# Designing a minibinder against a lipocalin-like domain

The target is a lipocalin-like domain-containing protein from the bacterium Fulvivirga. Lipocalins are typically small barrel-shaped proteins, many of which carry greasy molecules.

Target sequence: MDSEKPNSEAEQKIKEWRLVQMSGSLKGSETTGNDMAWQETISLKPDGTFLKTRIQDNQTQKATGTYQYVNLSDGEYLELTHKVQSDLVASCTSATKELLRVDNKNRLIGTWQICDGPGLEYESAEDLH

The site mixes several chemistries. Strand residues V70, L72, L99 and I109 offer nonpolar surface, with E79 and R101 adding charge. Loops contribute S73, D74, T93, S94, T111 and D116, and a short helical stretch supplies Q113, I114 and C115.

The binder is a 94-residue helical minibinder.

Starting sequence: SLIEEVKEILSKSLDEQAKVFEELYKKGQLYQVATAVLEYAFQSEEYDEVILEFLENLEKFLEENKPDDPEAKAMIKVIRKTKRRLRRRIRRKQ

Predicted starting complex, target first:
């Protein structure tokens, strides 16, 4: 069987987003790095699935599901559809779906703030240096 | 632009706006559009009056046509909070 492709192509197609900033409702409430309440990544795989990994209080939580890009007239969004409801669904209007804006600076910006959730900003792994 | 699309919807009669909302709902896109408009209002104060009108009409649609949908109920709560914020911001600008 020679159908197995080397991991390098899968890795070239995987897009990894890392949480780099959290914010609350108060001015100056932004935290970064180790000061953030948790650490988190969102990995987008070429098969159309995602893995969200959150590390909080020395505990690792994982969520999976599917993703799609949505083009609205103000720009591009990433929609995550979680397989099951969990605390990792960063949304207040859906038990399983969250929508993140794709910034022209290669950032994802969550939309949970519209209902008083924390502001969550992610950068691609290449931009974390 | 999102704001131009909102203005186009608002230029229609209320009955025609409701038809647009129902079509988006059936396509699974109403949540996406609503979230984008709410996010715009969170990030900018430029078109508060336009957005307020859109949200009033969207709230009415959801209340009248989707009363038993849990996602519509949750969205209505966010819309109401946002409308209060927008009304406050509009008054400050006058």
């Amino acid at each position: 069987m020679d159908s197995e492709k080397p991991n390098s192509e899968a890795e070239q197609k995987i897009k990894e987003w890392r949480l780099v900033q959290m914010s609350g409702s108060l001015k100056g409430s932004e935290t970064t790095g180790n000061d953030m309440a948790w650490q988190e990544t969102i990995s987008l795989k070429p098969d159309g699935t995602f893995l969200k990994t959150r590390i909080q209080d020395n505990q690792t939580q994982k969520a999976t599901g599917t993703y799609q890009y949505v083009n609205l007239s103000d720009g591009e969004y990433l929609e995550l559809t979680h397989k099951v409801q969990s605390d990792l669904v960063a949304s207040c209007t859906s038990a399983t779906k969250e929508l993140l804006r794709v910034d022209n600076k290669n950032r994802l910006i969550g939309t949970w703030q519209i209902c008083d959730g924390p502001g969550l900003e992610y950068e691609s792994a290449e931009d974390l240096h | 632009s999102l704001i131009e699309e909102v203005k186009e919807i608002l230029s229609k009669s209320l009955d025609e706006q409701a038809k647009v909302f129902e079509e988006l709902y059936k396509k699974g896109q109403l949540y996406q559009v609503a979230t984008a408009v709410l996010e715009y209002a969170f990030q900018s104060e430029e078109y508060d009056e336009v957005i307020l009108e859109f949200l009033e009409n969207l709230e009415k649609f959801l209340e009248e046509n989707k009363p038993d949908d849990p996602e519509a109920k949750a969205m209505i709560k966010v819309i109401r909070k946002t409308k209060r914020r927008l009304r406050r911001r509009i008054r400050r600008k006058q």

Its helix 3 runs across the strands and the I114 region, helix 5 faces T93, S94 and D116, and the N-terminal end meets S73 and D74. All structures here are models, and whether each change helps or hurts binding is a computer prediction that no experiment has checked.

## E to A at position 71

What happens when E71, on the binder's helix 5, becomes alanine? Predicted binding is reduced. In the incumbent, here the starting design, E71 hydrogen-bonds to the target's S94 and rests against it. A71 loses both contacts and only grazes T93. The likely reason is that alanine has no polar group to replace the lost hydrogen bond. The incumbent stays.

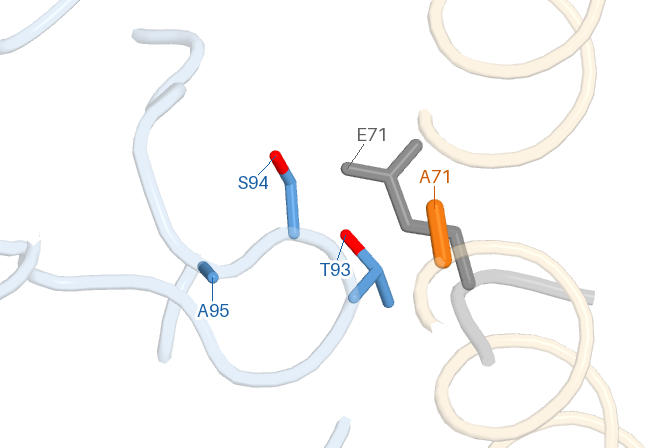
Close-up of E71A with target residues T93, S94 and A95, the old side chain in gray, the new one in orange and the target's residues in blue. In every panel, a dashed line is a polar contact in that particular model; the text goes by what most predictions agree on, which may be fewer bonds.

## S to M at position 1, F to V at position 42

How does the binder respond to two substitutions together, S to M in the N-terminal loop and F to V on helix 3? The mutant shows a predicted loss. The backbone of S1 hydrogen-bonds to the target's S73, and M1 merely brushes that residue. V42 keeps F42's contact with Q113 and adds I114, while the binder's R85 gains a salt bridge with D116. The missing backbone bond may matter, but the pair cannot be separated. The incumbent is kept.

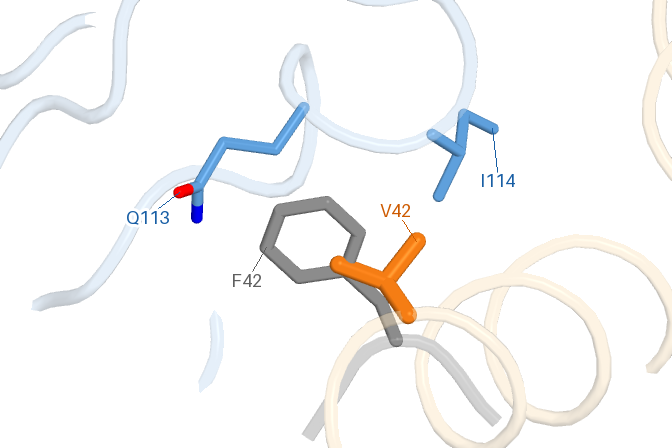
Close-up of F42V with target residues Q113 and I114.

## E to K at position 5

Can lysine stand in for E5 on helix 1? Computed binding goes down. E5 hydrogen-bonds to the target's S73 and lies against it, whereas K5 makes only slight contact there. Losing that hydrogen bond probably accounts for the drop. The incumbent remains unchanged.

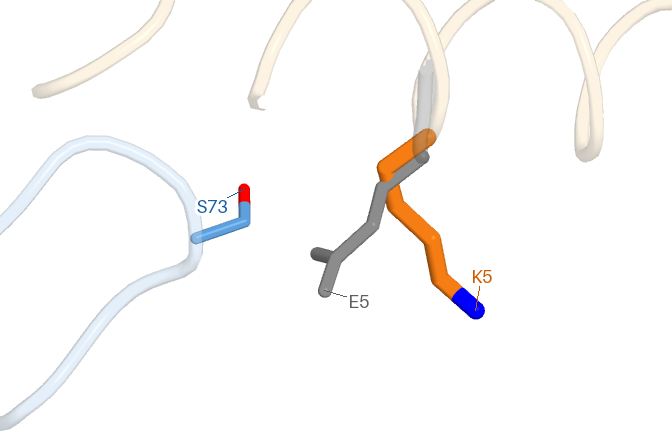
Close-up of E5K with target residue S73.

## T to I at position 35

What does isoleucine do in place of T35, in the middle of helix 3? It brings a predicted gain, and this mutant becomes the new incumbent. T35 touches the target's L99 and T111. I35 keeps both and reaches I114 as well, and neighboring Q32 now also meets L99. The larger, fully nonpolar side chain plausibly suits the nonpolar surface of L99 and I114.

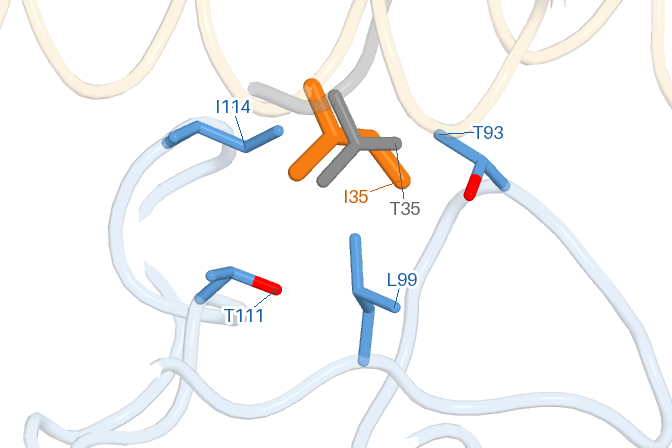
Close-up of T35I with target residues T93, L99, T111 and I114.

## Q to D at position 32

With I35 in place, what if Q32 on helix 3 becomes aspartate? Predicted binding is essentially unchanged. Q32 lies over the target's V70, L72 and L99 and hydrogen-bonds to E79. D32 keeps only L99 and puts a negative charge near the negative E79. Those contacts would suggest a penalty, so they do not explain why the result is level. The substitution is not carried forward.

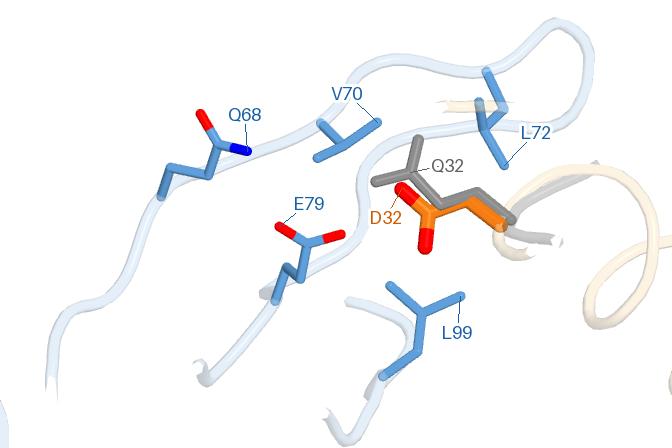
Close-up of Q32D with target residues Q68, V70, L72, E79 and L99.

## L to I at position 38, E to V at position 71

What follows from reshaping L38 on helix 3 to isoleucine while E71 on helix 5 becomes valine? The combination is predicted to be strongly damaging. I38 still meets the target's I114, as L38 does. V71 touches T93 and S94 but lacks E71's hydrogen bond to S94. Nearby, F42 shifts from Q113 to I114, and V78 loses C115. The lost hydrogen bond may contribute, though the two substitutions cannot be told apart. The incumbent holds.

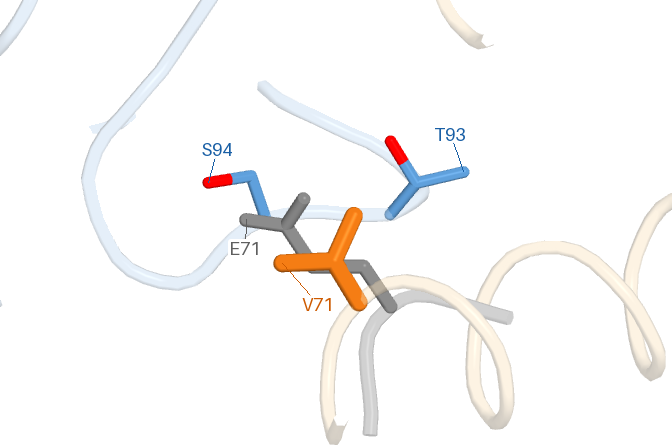
Close-up of E71V with target residues T93 and S94.

## E to A at position 5

Does position 5 on helix 1 accept a small, uncharged residue? Alanine there is predicted to be damaging, by a plain margin. E5 hydrogen-bonds to the target's S73, and A5 has little more than a glancing contact with it. As with lysine at this position, the absent hydrogen bond is the probable cause. The incumbent stays in place.

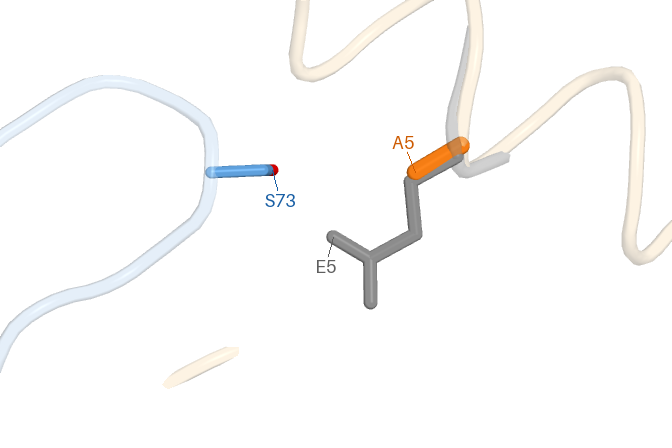
Close-up of E5A with target residue S73.

## I to Q at position 35

What if I35 gives way to glutamine, a polar side chain that can hydrogen-bond? Predicted binding falls sharply. Q35 does form hydrogen bonds to the target's T93 and T111, and it still touches L99 and I114. However, Q32 loses its contact with L99. Placing a polar group against nonpolar neighbors probably costs more than the new bonds return. I35 is retained.

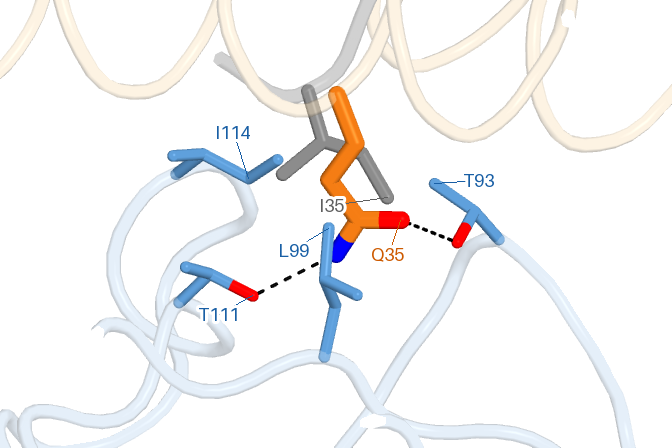
Close-up of I35Q with target residues T93, L99, T111 and I114.

## Q to H at position 32

How does histidine compare with Q32 on helix 3? Predicted binding is improved, so H32 joins I35 in the new incumbent. Both side chains hydrogen-bond to the target's E79 and lie over V70, L72 and L99, and H32 also rests against E79 itself. A flat aromatic ring that is still polar may suit this mix of nonpolar surface and acid.

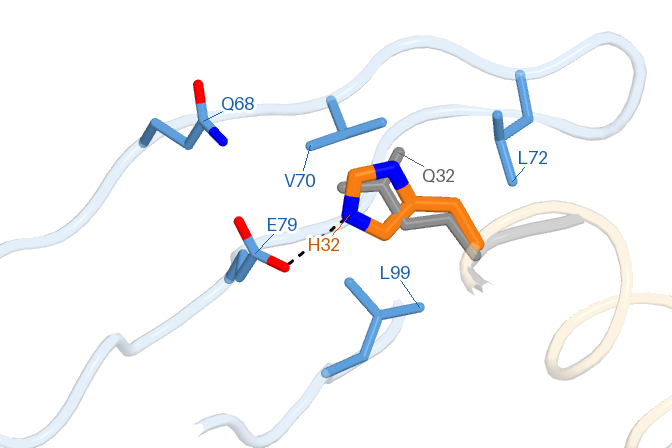
Close-up of Q32H with target residues Q68, V70, L72, E79 and L99.

## L to F at position 38, A to E at position 74

What do a phenylalanine for L38 on helix 3 and a glutamate for A74 on helix 5 do together? The mutant suffers a large predicted loss. F38 keeps the contact with the target's I114, and E74 keeps the one with T93. The binder's E39 even gains T111 and I114. The contacts therefore do not explain the drop, and neither substitution can be singled out. Both are left behind.

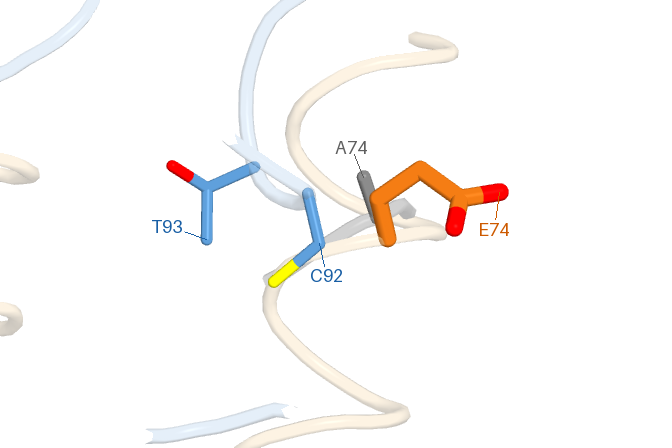
Close-up of A74E with target residues C92 and T93.

## Y to H at position 40

Does swapping Y40 on helix 3 for histidine matter? Computed binding stays about level. Neither Y40 nor H40 has a steady contact with the target, which fits a neutral result. The incumbent keeps Y40.

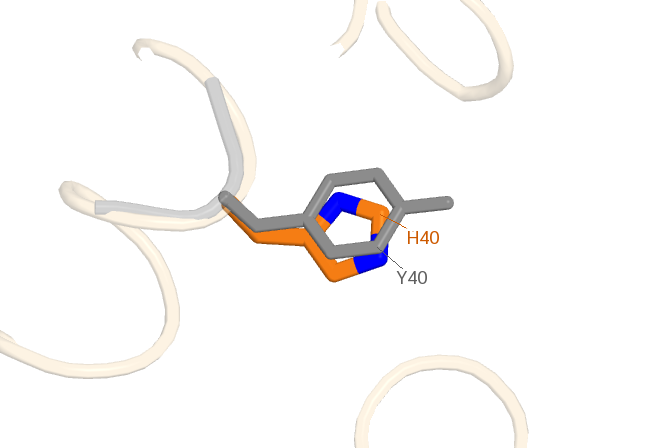
Close-up of Y40H, where no target residue is close enough to be drawn.

## M to L at position 75

Can leucine replace M75 on helix 5? The substitution brings a predicted loss. M75 lies against the target's T93, while L75 scarcely reaches it. The binder's Y31 picks up hydrogen bonds to T93 and to the backbone of K97, but these do not rescue the prediction. Leucine's shorter reach is a plausible reason. M75 stays.

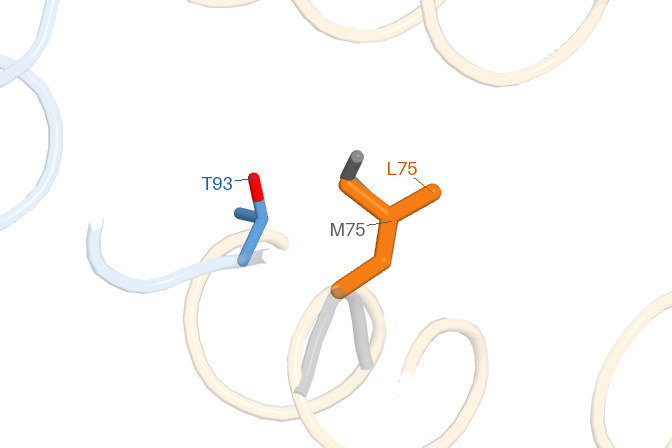
Close-up of M75L with target residue T93.

## S to D at position 1, E to K at position 71

What if the N-terminal S1 becomes aspartate and E71 on helix 5 becomes lysine? Predicted binding is greatly reduced. D1 gains a backbone-to-backbone hydrogen bond with the target's S73, where S1 in this incumbent makes only light contact. K71 loses E71's hydrogen bond to S94 and just skims T93 and S94. That loss may outweigh the gain, although the pair is not separated. Neither substitution is kept.

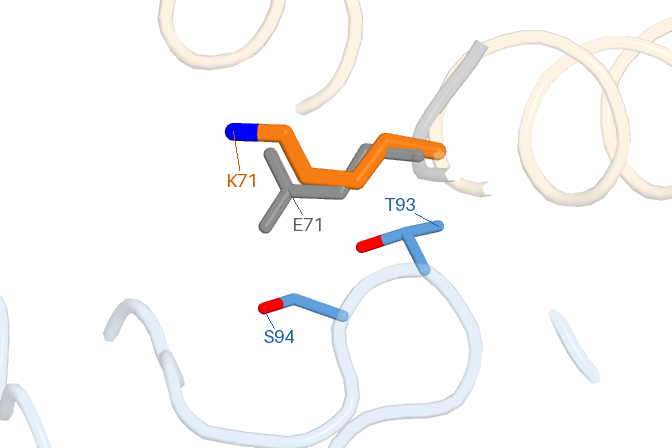
Close-up of E71K with target residues T93 and S94.

## V to N at position 78

How does helix 5 fare when V78 becomes asparagine? The change is predicted to be severely damaging. V78 rests on the target's I114 and C115. N78 gives up both and hydrogen-bonds to the backbone of C92 instead, while I35 loses I114 and H32 loses its packing against E79. A polar side chain probably fits poorly where a nonpolar one was covering I114. The incumbent keeps V78.

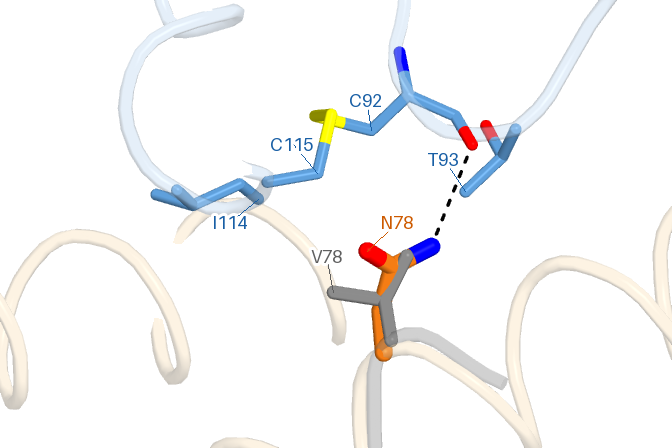
Close-up of V78N with target residues C92, T93, I114 and C115.

## E to W at position 39, F to L at position 42

What happens when helix 3 receives tryptophan for E39 and leucine for F42? The pair yields a predicted gain and is carried forward alongside I35 and H32. E39 only skims the target's G110, T111 and I114, whereas W39 lies firmly against I109, T111, Q113 and I114. L42 keeps F42's contact with Q113. The broad aromatic surface of W39 is a likely contributor, but the two substitutions are tested only together.

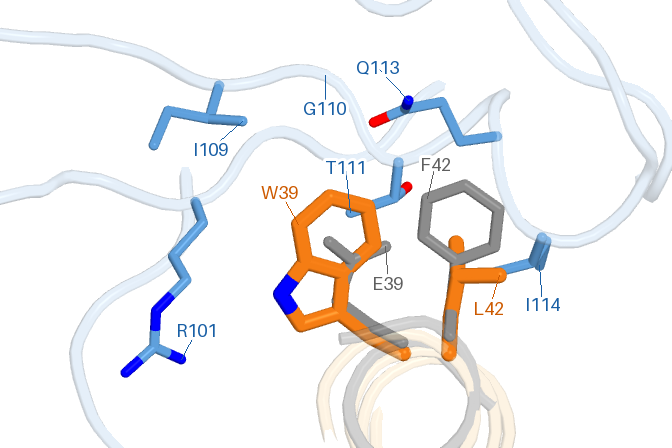
Close-up of E39W and F42L with target residues R101, I109, G110, T111, Q113 and I114.

## S to Q at position 1, I to Y at position 35

What does tyrosine do at position 35, with glutamine replacing S1 at the N-terminus? Computed binding goes down by a wide margin. Y35 keeps L99, T111 and I114 on the target, adds T93, and hydrogen-bonds to S91 and T93. Meanwhile W39 loses I114 and H32 loses its packing on E79. Q1 touches S73 as lightly as S1 does. Tyrosine's bulk may disturb its neighbors, though the paired change leaves this uncertain. The incumbent survives.

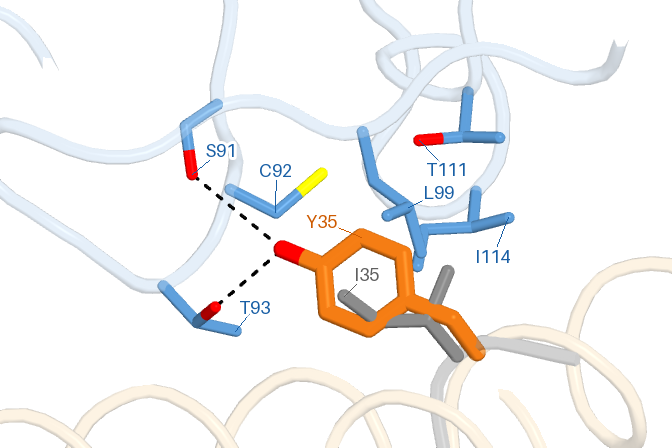
Close-up of I35Y with target residues S91, C92, T93, L99, T111 and I114.

## I to H at position 35, L to I at position 38

Could histidine at position 35 work alongside isoleucine at position 38, both on helix 3? This mutant has a large predicted loss. H35 hydrogen-bonds to the target's T93 and T111 and still meets L99 and I114. I38 keeps L38's contact with I114, but W39 loses its own. Histidine's polarity may be ill-suited to this nonpolar patch, though the shared test leaves the blame open. I35 and L38 remain.

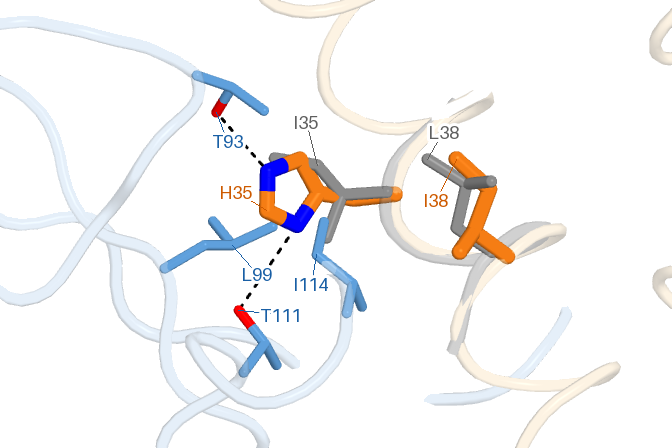
Close-up of I35H and L38I with target residues T93, L99, T111 and I114.

## L to R at position 2, E to L at position 5

What if helix 1 takes arginine for L2 and leucine for E5? Predicted binding is reduced. R2 gains a salt bridge with the target's D74 but sits near the positively charged R101, and L2's backbone hydrogen bond to S73 disappears. L5 also loses E5's hydrogen bond to S73. These losses plausibly outweigh the salt bridge, without showing which substitution matters more. The incumbent stands.

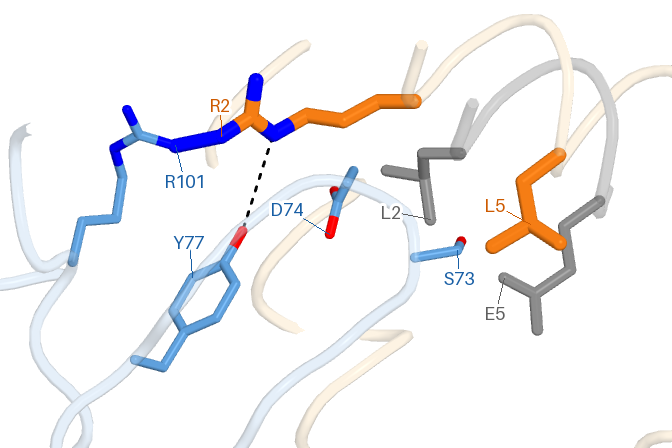
Close-up of L2R and E5L with target residues S73, D74, Y77 and R101.

## The best design

The overall best is the mutant carrying I35, H32, W39 and L42. Its predicted binding is far better than that of the starting design, and its modelled interface is confident.

Final sequence: SLIEEVKEILSKSLDEQAKVFEELYKKGQLYHVAIAVLWYALQSEEYDEVILEFLENLEKFLEENKPDDPEAKAMIKVIRKTKRRLRRRIRRKQ

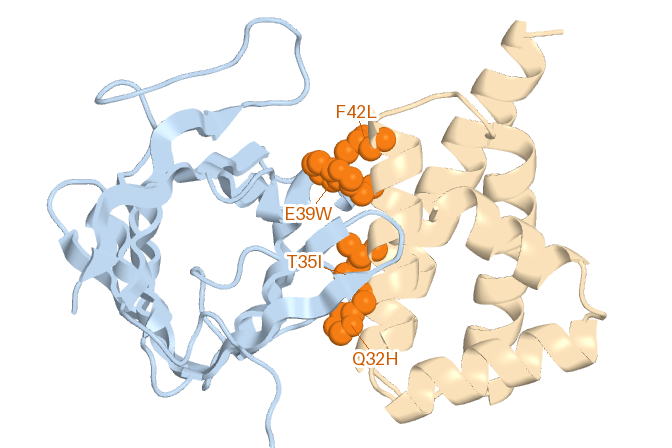
The whole final complex, with the target in pale blue, the binder in pale orange and the side chains that differ from the start as orange spheres.

## What this target wants from a binder

The predictions favor a helix 3 that covers the target's nonpolar surface. Position 35 wants a compact nonpolar side chain: isoleucine improves on threonine, glutamine fails alone, and tyrosine and histidine fail in pairs. Position 32 favors histidine, which combines ring contact with a hydrogen bond to E79. Tryptophan at position 39 with leucine at 42 is favored as a pair, with the credit unassigned. L38 is best kept for now, since its replacements appear only in losing pairs.

On helix 5, the predictions favor E71 for its hydrogen bond to S94, M75 for its reach to T93, and nonpolar V78 against I114 and C115. K81 forms a salt bridge with D116 but is never varied. At the N-terminal end, E5 is favored for its hydrogen bond to S73, while the value of L2 is less certain because it changes only alongside E5.

What to avoid is a polar group at position 35 or 78, even one that finds new hydrogen bonds, and the loss of the acids at positions 5 and 71. A new contact alone is no guarantee of better predicted binding.